# Design review: an antibody Fv against a YdhG-like domain

The target was a YdhG-like domain-containing protein from unclassified Parcubacteria.

Target sequence: MAEPKTKVTKASVEKFLSGIKDAQKREDCTAISKMMEKAIKSKTEMWGASIVGFGRRTYTYANGKEGEWMVIGFAPRKQNIALYGLKVFTMTTAGLQEKKGENDFLLKLGKYKEGGGCLYINRLSDIDTKELEKITKLAVSRNK

Starting Fv, numbered sequentially along each chain: VH: EVQLQQSGAELVKPGASVKLSCTASGFDSIFFYIHWVKQRPEQGLEWIGRIFIFLGTVKYDPKFQGKATITADTSSNTAYLQLSSLTSEDTAVYYCARNLFLDYWGQGTTLTVSS VL: DIVLTQSQKFMSTSVGDRVSVTCKASQNVSYYLAWYQQKPGQSPKALIYSAKNRHSGVPDRFTGSGSGTDFTLTISNVQSEDLAEYFCQQYDSVIWTFGGGTKLEIK

Here is the predicted structure of the unmutated complex.
Amino acid sequence: MAEPKTKVTKASVEKFLSGIKDAQKREDCTAISKMMEKAIKSKTEMWGASIVGFGRRTYTYANGKEGEWMVIGFAPRKQNIALYGLKVFTMTTAGLQEKKGENDFLLKLGKYKEGGGCLYINRLSDIDTKELEKITKLAVSRNK
Amino acid sequence: EVQLQQSGAELVKPGASVKLSCTASGFDSIFFYIHWVKQRPEQGLEWIGRIFIFLGTVKYDPKFQGKATITADTSSNTAYLQLSSLTSEDTAVYYCARNLFLDYWGQGTTLTVSS
Amino acid sequence: DIVLTQSQKFMSTSVGDRVSVTCKASQNVSYYLAWYQQKPGQSPKALIYSAKNRHSGVPDRFTGSGSGTDFTLTISNVQSEDLAEYFCQQYDSVIWTFGGGTKLEIK
Repeated sequence: MAEPKTKVTKASVEKFLSGIKDAQKREDCTAISKMMEKAIKSKTEMWGASIVGFGRRTYTYANGKEGEWMVIGFAPRKQNIALYGLKVFTMTTAGLQEKKGENDFLLKLGKYKEGGGCLYINRLSDIDTKELEKITKLAVSRNK
Repeated sequence: EVQLQQSGAELVKPGASVKLSCTASGFDSIFFYIHWVKQRPEQGLEWIGRIFIFLGTVKYDPKFQGKATITADTSSNTAYLQLSSLTSEDTAVYYCARNLFLDYWGQGTTLTVSS
Repeated sequence: DIVLTQSQKFMSTSVGDRVSVTCKASQNVSYYLAWYQQKPGQSPKALIYSAKNRHSGVPDRFTGSGSGTDFTLTISNVQSEDLAEYFCQQYDSVIWTFGGGTKLEIK
């Protein structure tokens, strides 16, 4: 993994969520925030300007240095919502690698797209929230 | 284990209103959707709308706005469908179903609108 | 609204036959199409999600295929208990729609 530019901040998560102008996105992000908070029971922190992160984990970056990243999280985007930490992958010298079948639990999630280590959803009602809760709990368990 | 229990059959007069219920049990999540579906004889299935139980937020098919009102009681995991200004076109079986894949259905509630 | 058309309202077949139920969408819904079975006097039961994936407990003789606008539910080796009405449903849009249904009669 390349060293991320995004760092933890002291900005208020509550103010960030309430400030989301699109009502549907604000509602969806509020629900996702509560779901992730329930799953990890850890402090919620802003990472950069727009990423809501839960927990901390150590990563070894491509340059060999260690740093911190969130265990799970999300970010409202203009066209969708990015979900962090839910996919299973291995960091190699060639970048992120997924073994065949390793993420087959995503088949039941619903309507989503993938990019890098992230999932992207247009709206919460496009996914099975029961499956999202299961996937989130599994992601938290993998990082203990 | 997961069950959706719907309220009993209703016989009502035109112009009245009715409120149907759907109670979810055997599910430990607070984050779920309940969908309402109408089925008339020979007419197939029509999606009315959905409610997100956690927030009480609703989405309707536009053709049911003004006719249908979907609400919830989060403390009892119960969704409600209220139908107003009843006509013979509202005579149908009404189902509730849970979540994206609709893999849990209630038993249906028969509504008969008769003068 | 996305209209789902099941062009055959009724189909008749015999035990052991192979039958295909079609569903055409008025616009591209990708793979976000489901199939339901409704036996007489019963609630609908989910058969297929994401165009081709069987729900748990659904016999292998039920096969979903297609993407975009053209979808098919195929029942191989039809059994007497497959007497039912079959509906397609799309969940690509925020407004969900069902096909008109296809009643399968077994002789």

All structures and binding outcomes were computed, and none was tested experimentally.

Step 1. VH F32Y with VL V94Q made the Fv superior to the starting sequence in predicted binding. VH residue 32 only grazed target T129 with either ring, and VL Q94 lay against target R123 as the valine had. A polar amide may have suited that charged neighbor, but the unchanged contacts did not explain the gain. This variant became the parent sequence.

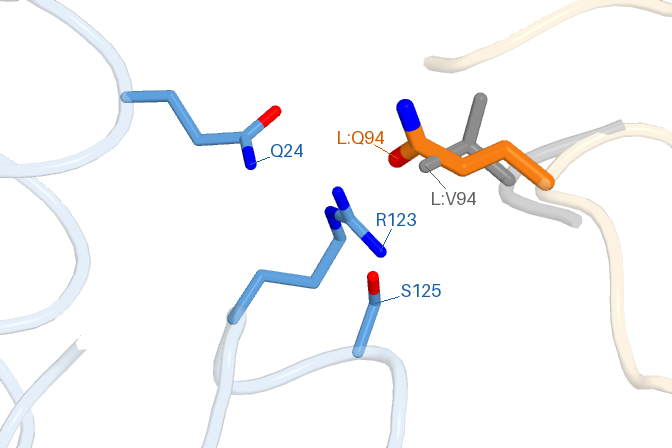
VL V94Q near target Q24, R123 and S125, with the old side chain gray, the new one orange and target residues blue. Dashes in these pictures mark polar contacts in a single prediction; the text goes by what most predictions agree on, which may be fewer bonds.

Step 2. According to the prediction, VH Y33G/N99R with VL Y32R made the Fv far worse at holding the target. In the parent sequence, VH Y33 had covered target L124, S125 and T129 and hydrogen-bonded to the S125 backbone. VH N99 had bonded to target D128, and VL Y32 had rested on target K111. The variant could not be placed reliably and was dropped. Losing two rings and putting arginine beside a lysine were plausible causes.

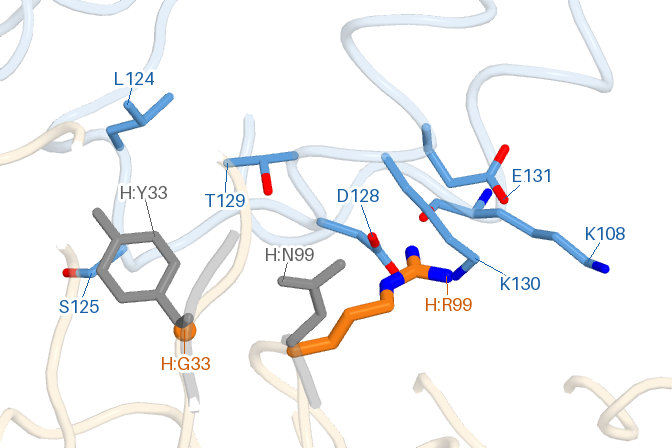
VH Y33G/N99R laid onto the earlier pose, near target L124, S125, D128 and T129.

Step 3. VH D103W with VL D92S left a far weaker predicted binder. The aspartates had formed salt bridges, VH D103 with target K130 and VL D92 with target K111. Neither replacement could pair with those charges, which may explain why no dependable pose emerged. The parent sequence stood.

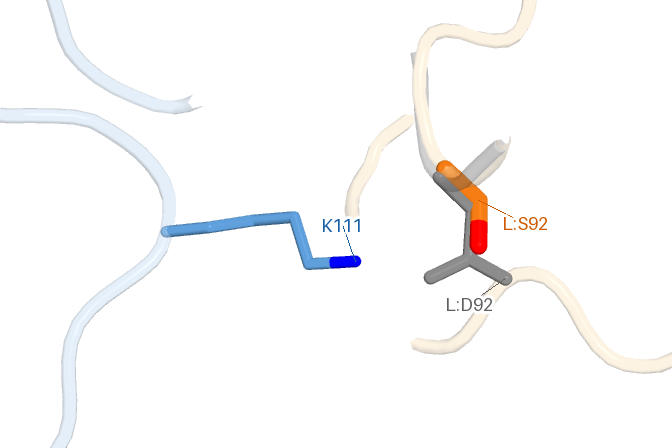
VL D92S laid onto the earlier pose, beside target K111.

Step 4. For modeled binding, VH S29N/L55T/Y104F was inferior to the parent sequence and was not kept. VH N29 retained the hydrogen bond to target E133, VH T55 added one to target E27, and VH residue 104 still made no lasting contact. However, VH F31 lost its packing against target E133. Extra hydrogen bonds evidently did not guarantee a gain, though no single edit could be blamed.

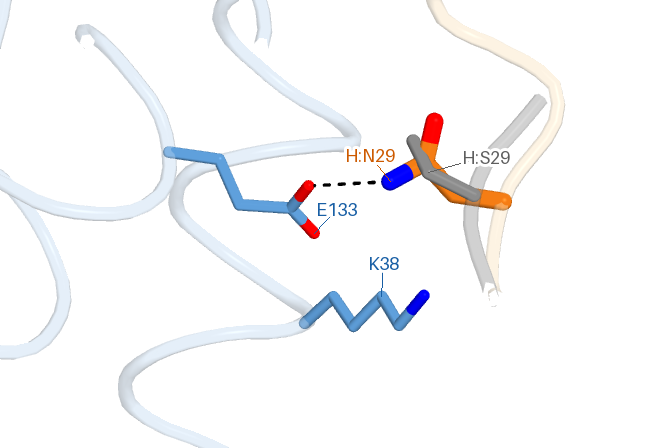
VH S29N near target K38 and E133.

Step 5. VH F54Q/N99H was predicted to hold the target less well. VH F54 had lain against target A31 and K34, a helical surface that the glutamine did not engage. VH H99 touched target T129 in place of the hydrogen bond to D128, and the pose shifted. Either lost contact could have mattered, and both edits were discarded.

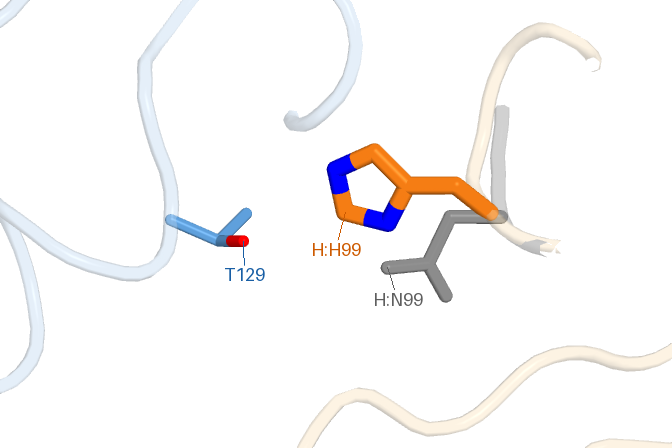
VH N99H near target T129, with the old binder laid onto the new pose.

Step 6. VH F101H with VL Y32W/Y91F gave a stronger predicted binder and a new parent sequence. VH H101 kept the ring's packing on target K108 and D128, while hydrogen-bonding to the K108 backbone and, through its own backbone, to D128. The larger VL W32 covered target G110 as well as K111, and VL F91 settled against that lysine. Adding polar bonds while extending ring packing probably helped, although the edits were not tested separately.

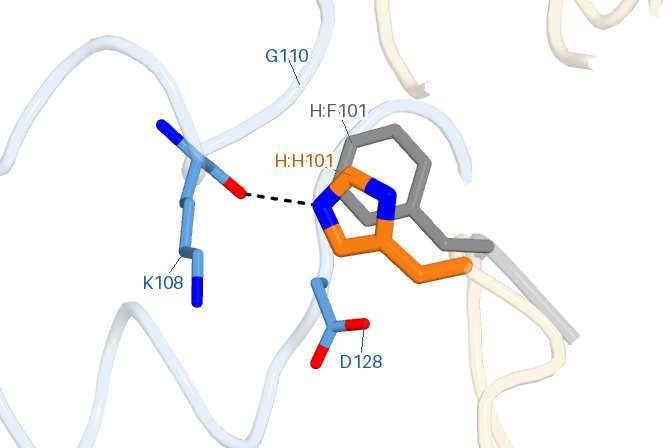
VH F101H near target K108, G110 and D128.

Step 7. VH Y33N/R98W put the Fv on par with the parent sequence in computed binding and was not adopted. VH N33 gave up the tyrosine's packing and hydrogen bond at target S125. VH R98W removed a positive charge near target K130, and VH D103 gained a salt bridge to target K108. Losses and gains may have canceled.

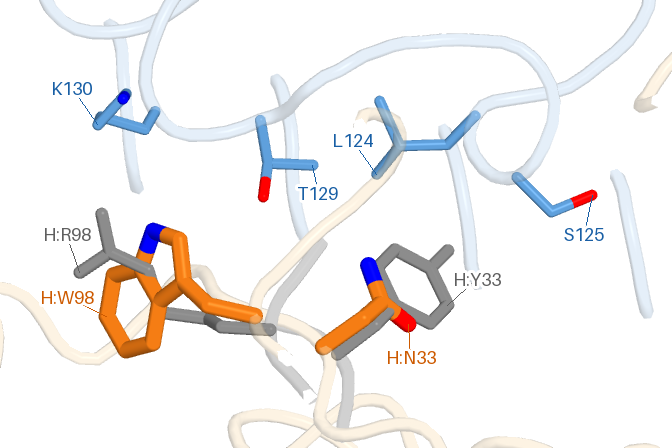
VH Y33N/R98W near target L124, S125, T129 and K130.

Step 8. VH Y33P with VL N53Y/D92Y was expected to grip the target far less well and was rejected. The edits removed the VH Y33 ring from target S125 and T129 and the VL D92 charge from target K111, while VL N53 had only brushed target L107. Proline may also have distorted CDR-H1, but without a trustworthy pose the cause stayed uncertain.

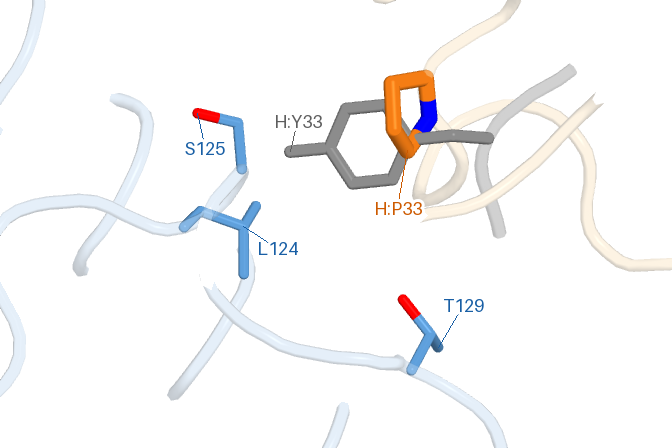
VH Y33P near target L124, S125 and T129.

Step 9. VH Y32H/N99L produced a weaker binder in the model. VH residue 32 remained peripheral. VH N99 had packed on target D128 and hydrogen-bonded to T129, whereas leucine, which cannot make that bond, leaned on target K130. The backbone bond from VH H101 to target D128 also disappeared, suggesting a disturbed polar network. Neither edit was retained.

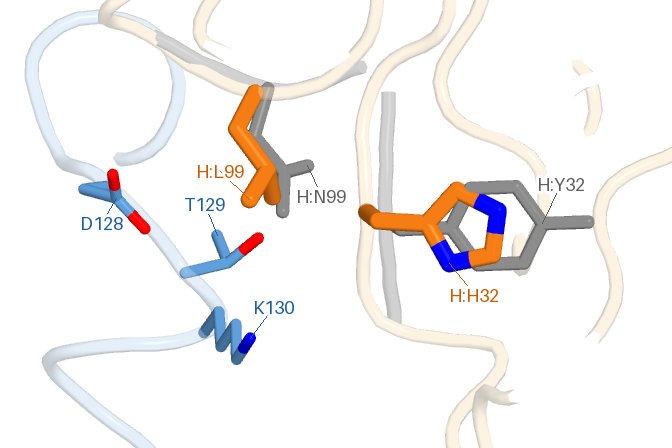
VH Y32H/N99L near target D128, T129 and K130.

Step 10. VH Y32P with VL D92N fell below the parent sequence in predicted binding and was set aside. The Fv adopted a different pose, with VH P32 against target A31. VL N92 lost both the salt bridge and the backbone hydrogen bond to target K111 and merely skimmed target R123. Because asparagine resembles aspartate in size, this hinted that the charge mattered, although the proline could also have moved the Fv.

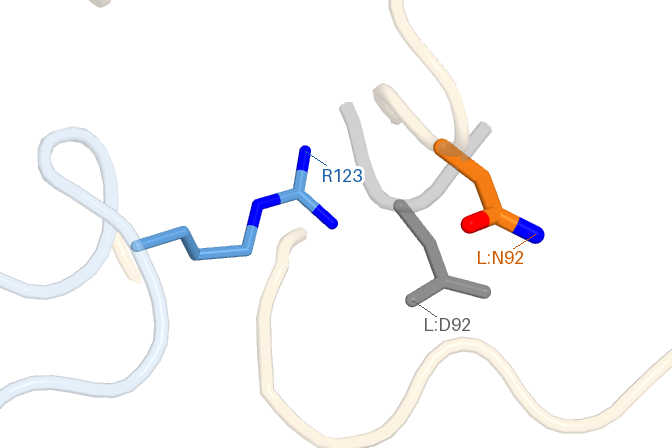
VL D92N near target R123, with the old binder laid onto the new pose.

Step 11. By the prediction, VH L100H with VL W32N made the Fv far worse at holding the target. VH L100 had nestled against target D126, I127 and D128, and VL W32 had covered target G110 and K111. No reliable pose was found, perhaps because a polar ring and a small amide could not reproduce that packing. Both edits were dropped.

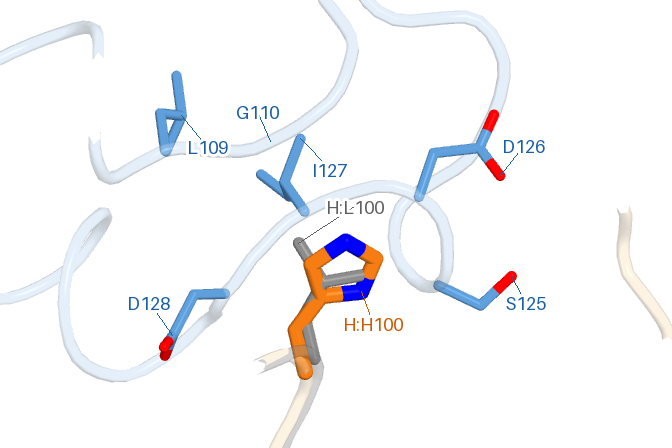
VH L100H near target D126, I127 and D128.

Step 12. VH L100N with VL Y49D left a far weaker modeled binder, which was discarded. VH N100 still touched target D126 and I127 but no longer D128. VL D49 lost the tyrosine's packing on target K108 without forming a salt bridge, and VH H101 lost its bond to that lysine's backbone. Despite its charges, this region seemed to favor nonpolar surface at the edited positions.

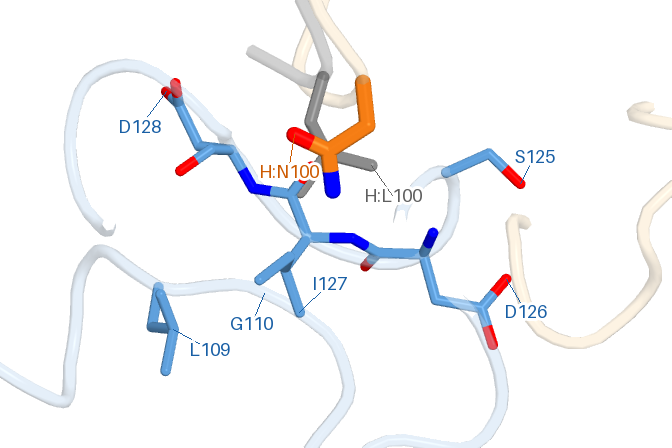
VH L100N near target D126, I127 and D128.

Step 13. In computed binding, VH F52S/N99P/D103Q was far inferior to the parent sequence, which stayed in place. Serine lost the VH F52 contacts with target A31 and L124, proline lost the hydrogen bond to target T129, and glutamine lost the salt bridge to target K130. A new hydrogen bond from VH Y104 to that lysine apparently could not compensate.

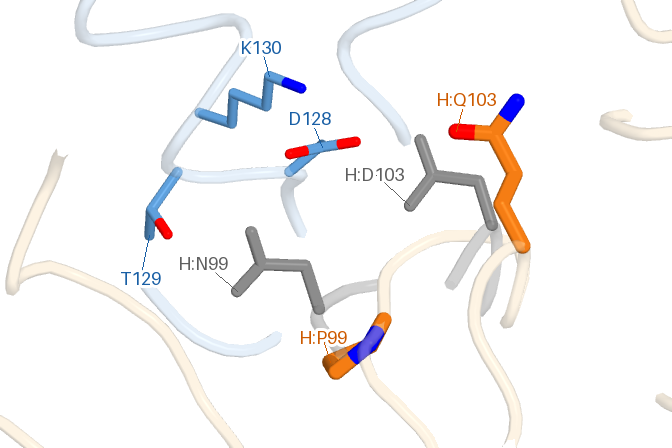
VH N99P/D103Q near target D128, T129 and K130.

Step 14. VH R98K with VL N53Y was predicted to hold the target better, and both edits entered the parent sequence. VL Y53 packed against target L107, which asparagine had hardly reached. VH K98, though still positive, no longer crowded target K130, and VH D103 gained a salt bridge to target K108. Added hydrophobic contact and better charge pairing plausibly outweighed the loss of hydrogen bonds to target D128 and T129. VL N53Y had also appeared in step 8, so its companions were the likelier problem there.

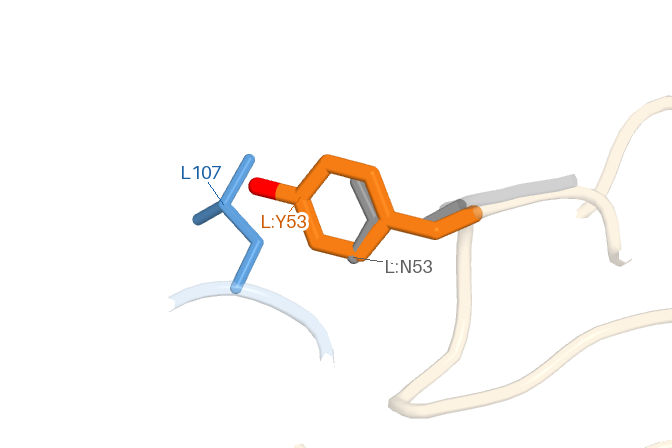
VL N53Y beside target L107.

Step 15. VL Y53T/Q94W yielded a far weaker predicted binder and was not carried forward. VL T53 lost contact with target L107, and VH H101 stopped packing on target K108. VL W94 kept the contact with target R123 and also reached Q24, but that added reach either was too little or came with awkward bulk.

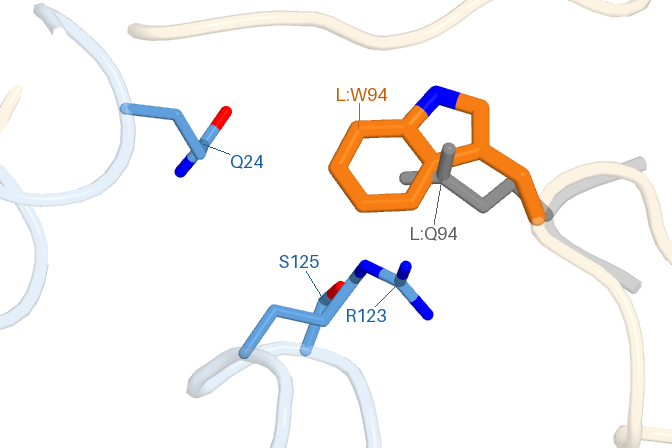
VL Q94W near target Q24, R123 and S125.

Step 16. VH Y33K/L100E was far inferior to the parent sequence in expected binding and was rejected. The edits took the ring away from target S125 and T129 and placed an acid where leucine had met target D126, I127 and D128. Repulsion from those aspartates was a reasonable inference, though there was no credible pose to check it against.

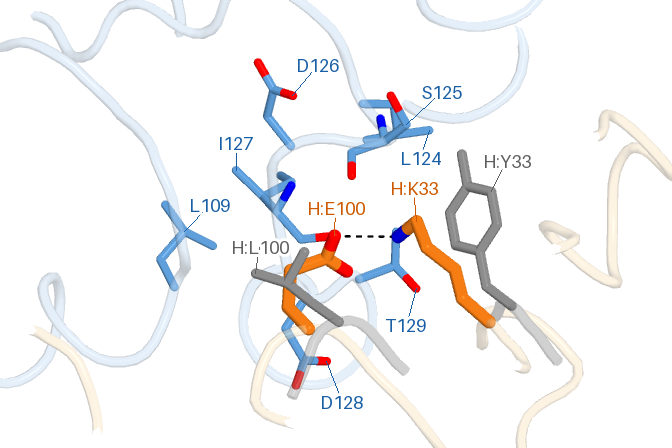
VH Y33K/L100E near target S125, D126, D128 and T129.

The best design came from step 14 and carried VH F32Y/R98K/F101H and VL Y32W/N53Y/Y91F/V94Q. Its predicted binding was far better than that of the start, and its interface was modeled with confidence.

Final sequence: VH: EVQLQQSGAELVKPGASVKLSCTASGFDSIFYYIHWVKQRPEQGLEWIGRIFIFLGTVKYDPKFQGKATITADTSSNTAYLQLSSLTSEDTAVYYCAKNLHLDYWGQGTTLTVSS VL: DIVLTQSQKFMSTSVGDRVSVTCKASQNVSYWLAWYQQKPGQSPKALIYSAKYRHSGVPDRFTGSGSGTDFTLTISNVQSEDLAEYFCQQFDSQIWTFGGGTKLEIK

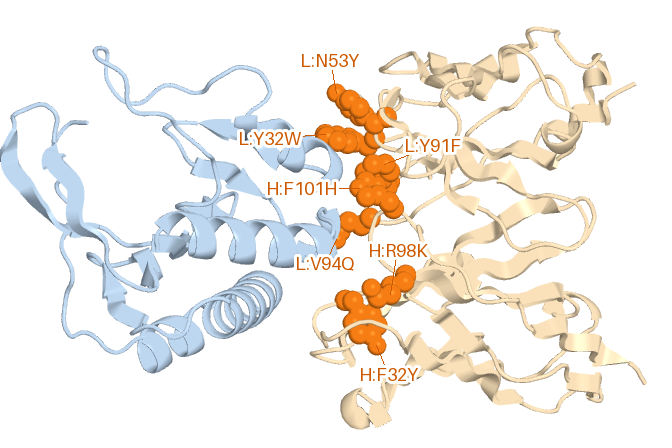
The final complex, with the target pale blue, the binder pale orange and side chains that differ from the start as orange spheres.

The predictions favored a nonpolar VH L100 against target D126 to D128, flanked by a small polar VH N99 and a hydrogen-bonding ring, VH H101, at target K108. They also favored acids facing lysines: VL D92 at target K111, and VH D103 at target K108 and K130. Aromatic rings supplied much of the remaining surface, with VL W32 on target G110 and K111, VL Y49 on target K108 and VL Y53 on target L107. VH F52, F54 and the unedited F31 covered the target helix around A31 and K34. VH Y33 contacted target S125, although one variant did about as well without it.

The predictions disfavored variants that neutralized those acids, made VH L100 polar or charged, replaced VH N99 or introduced proline into the heavy-chain loops, and most that traded a packing ring for a small side chain. They also hinted at keeping positive charge away from target K130. Because every step combined edits, these preferences remained inferences about individual positions, best supported where several variants agreed.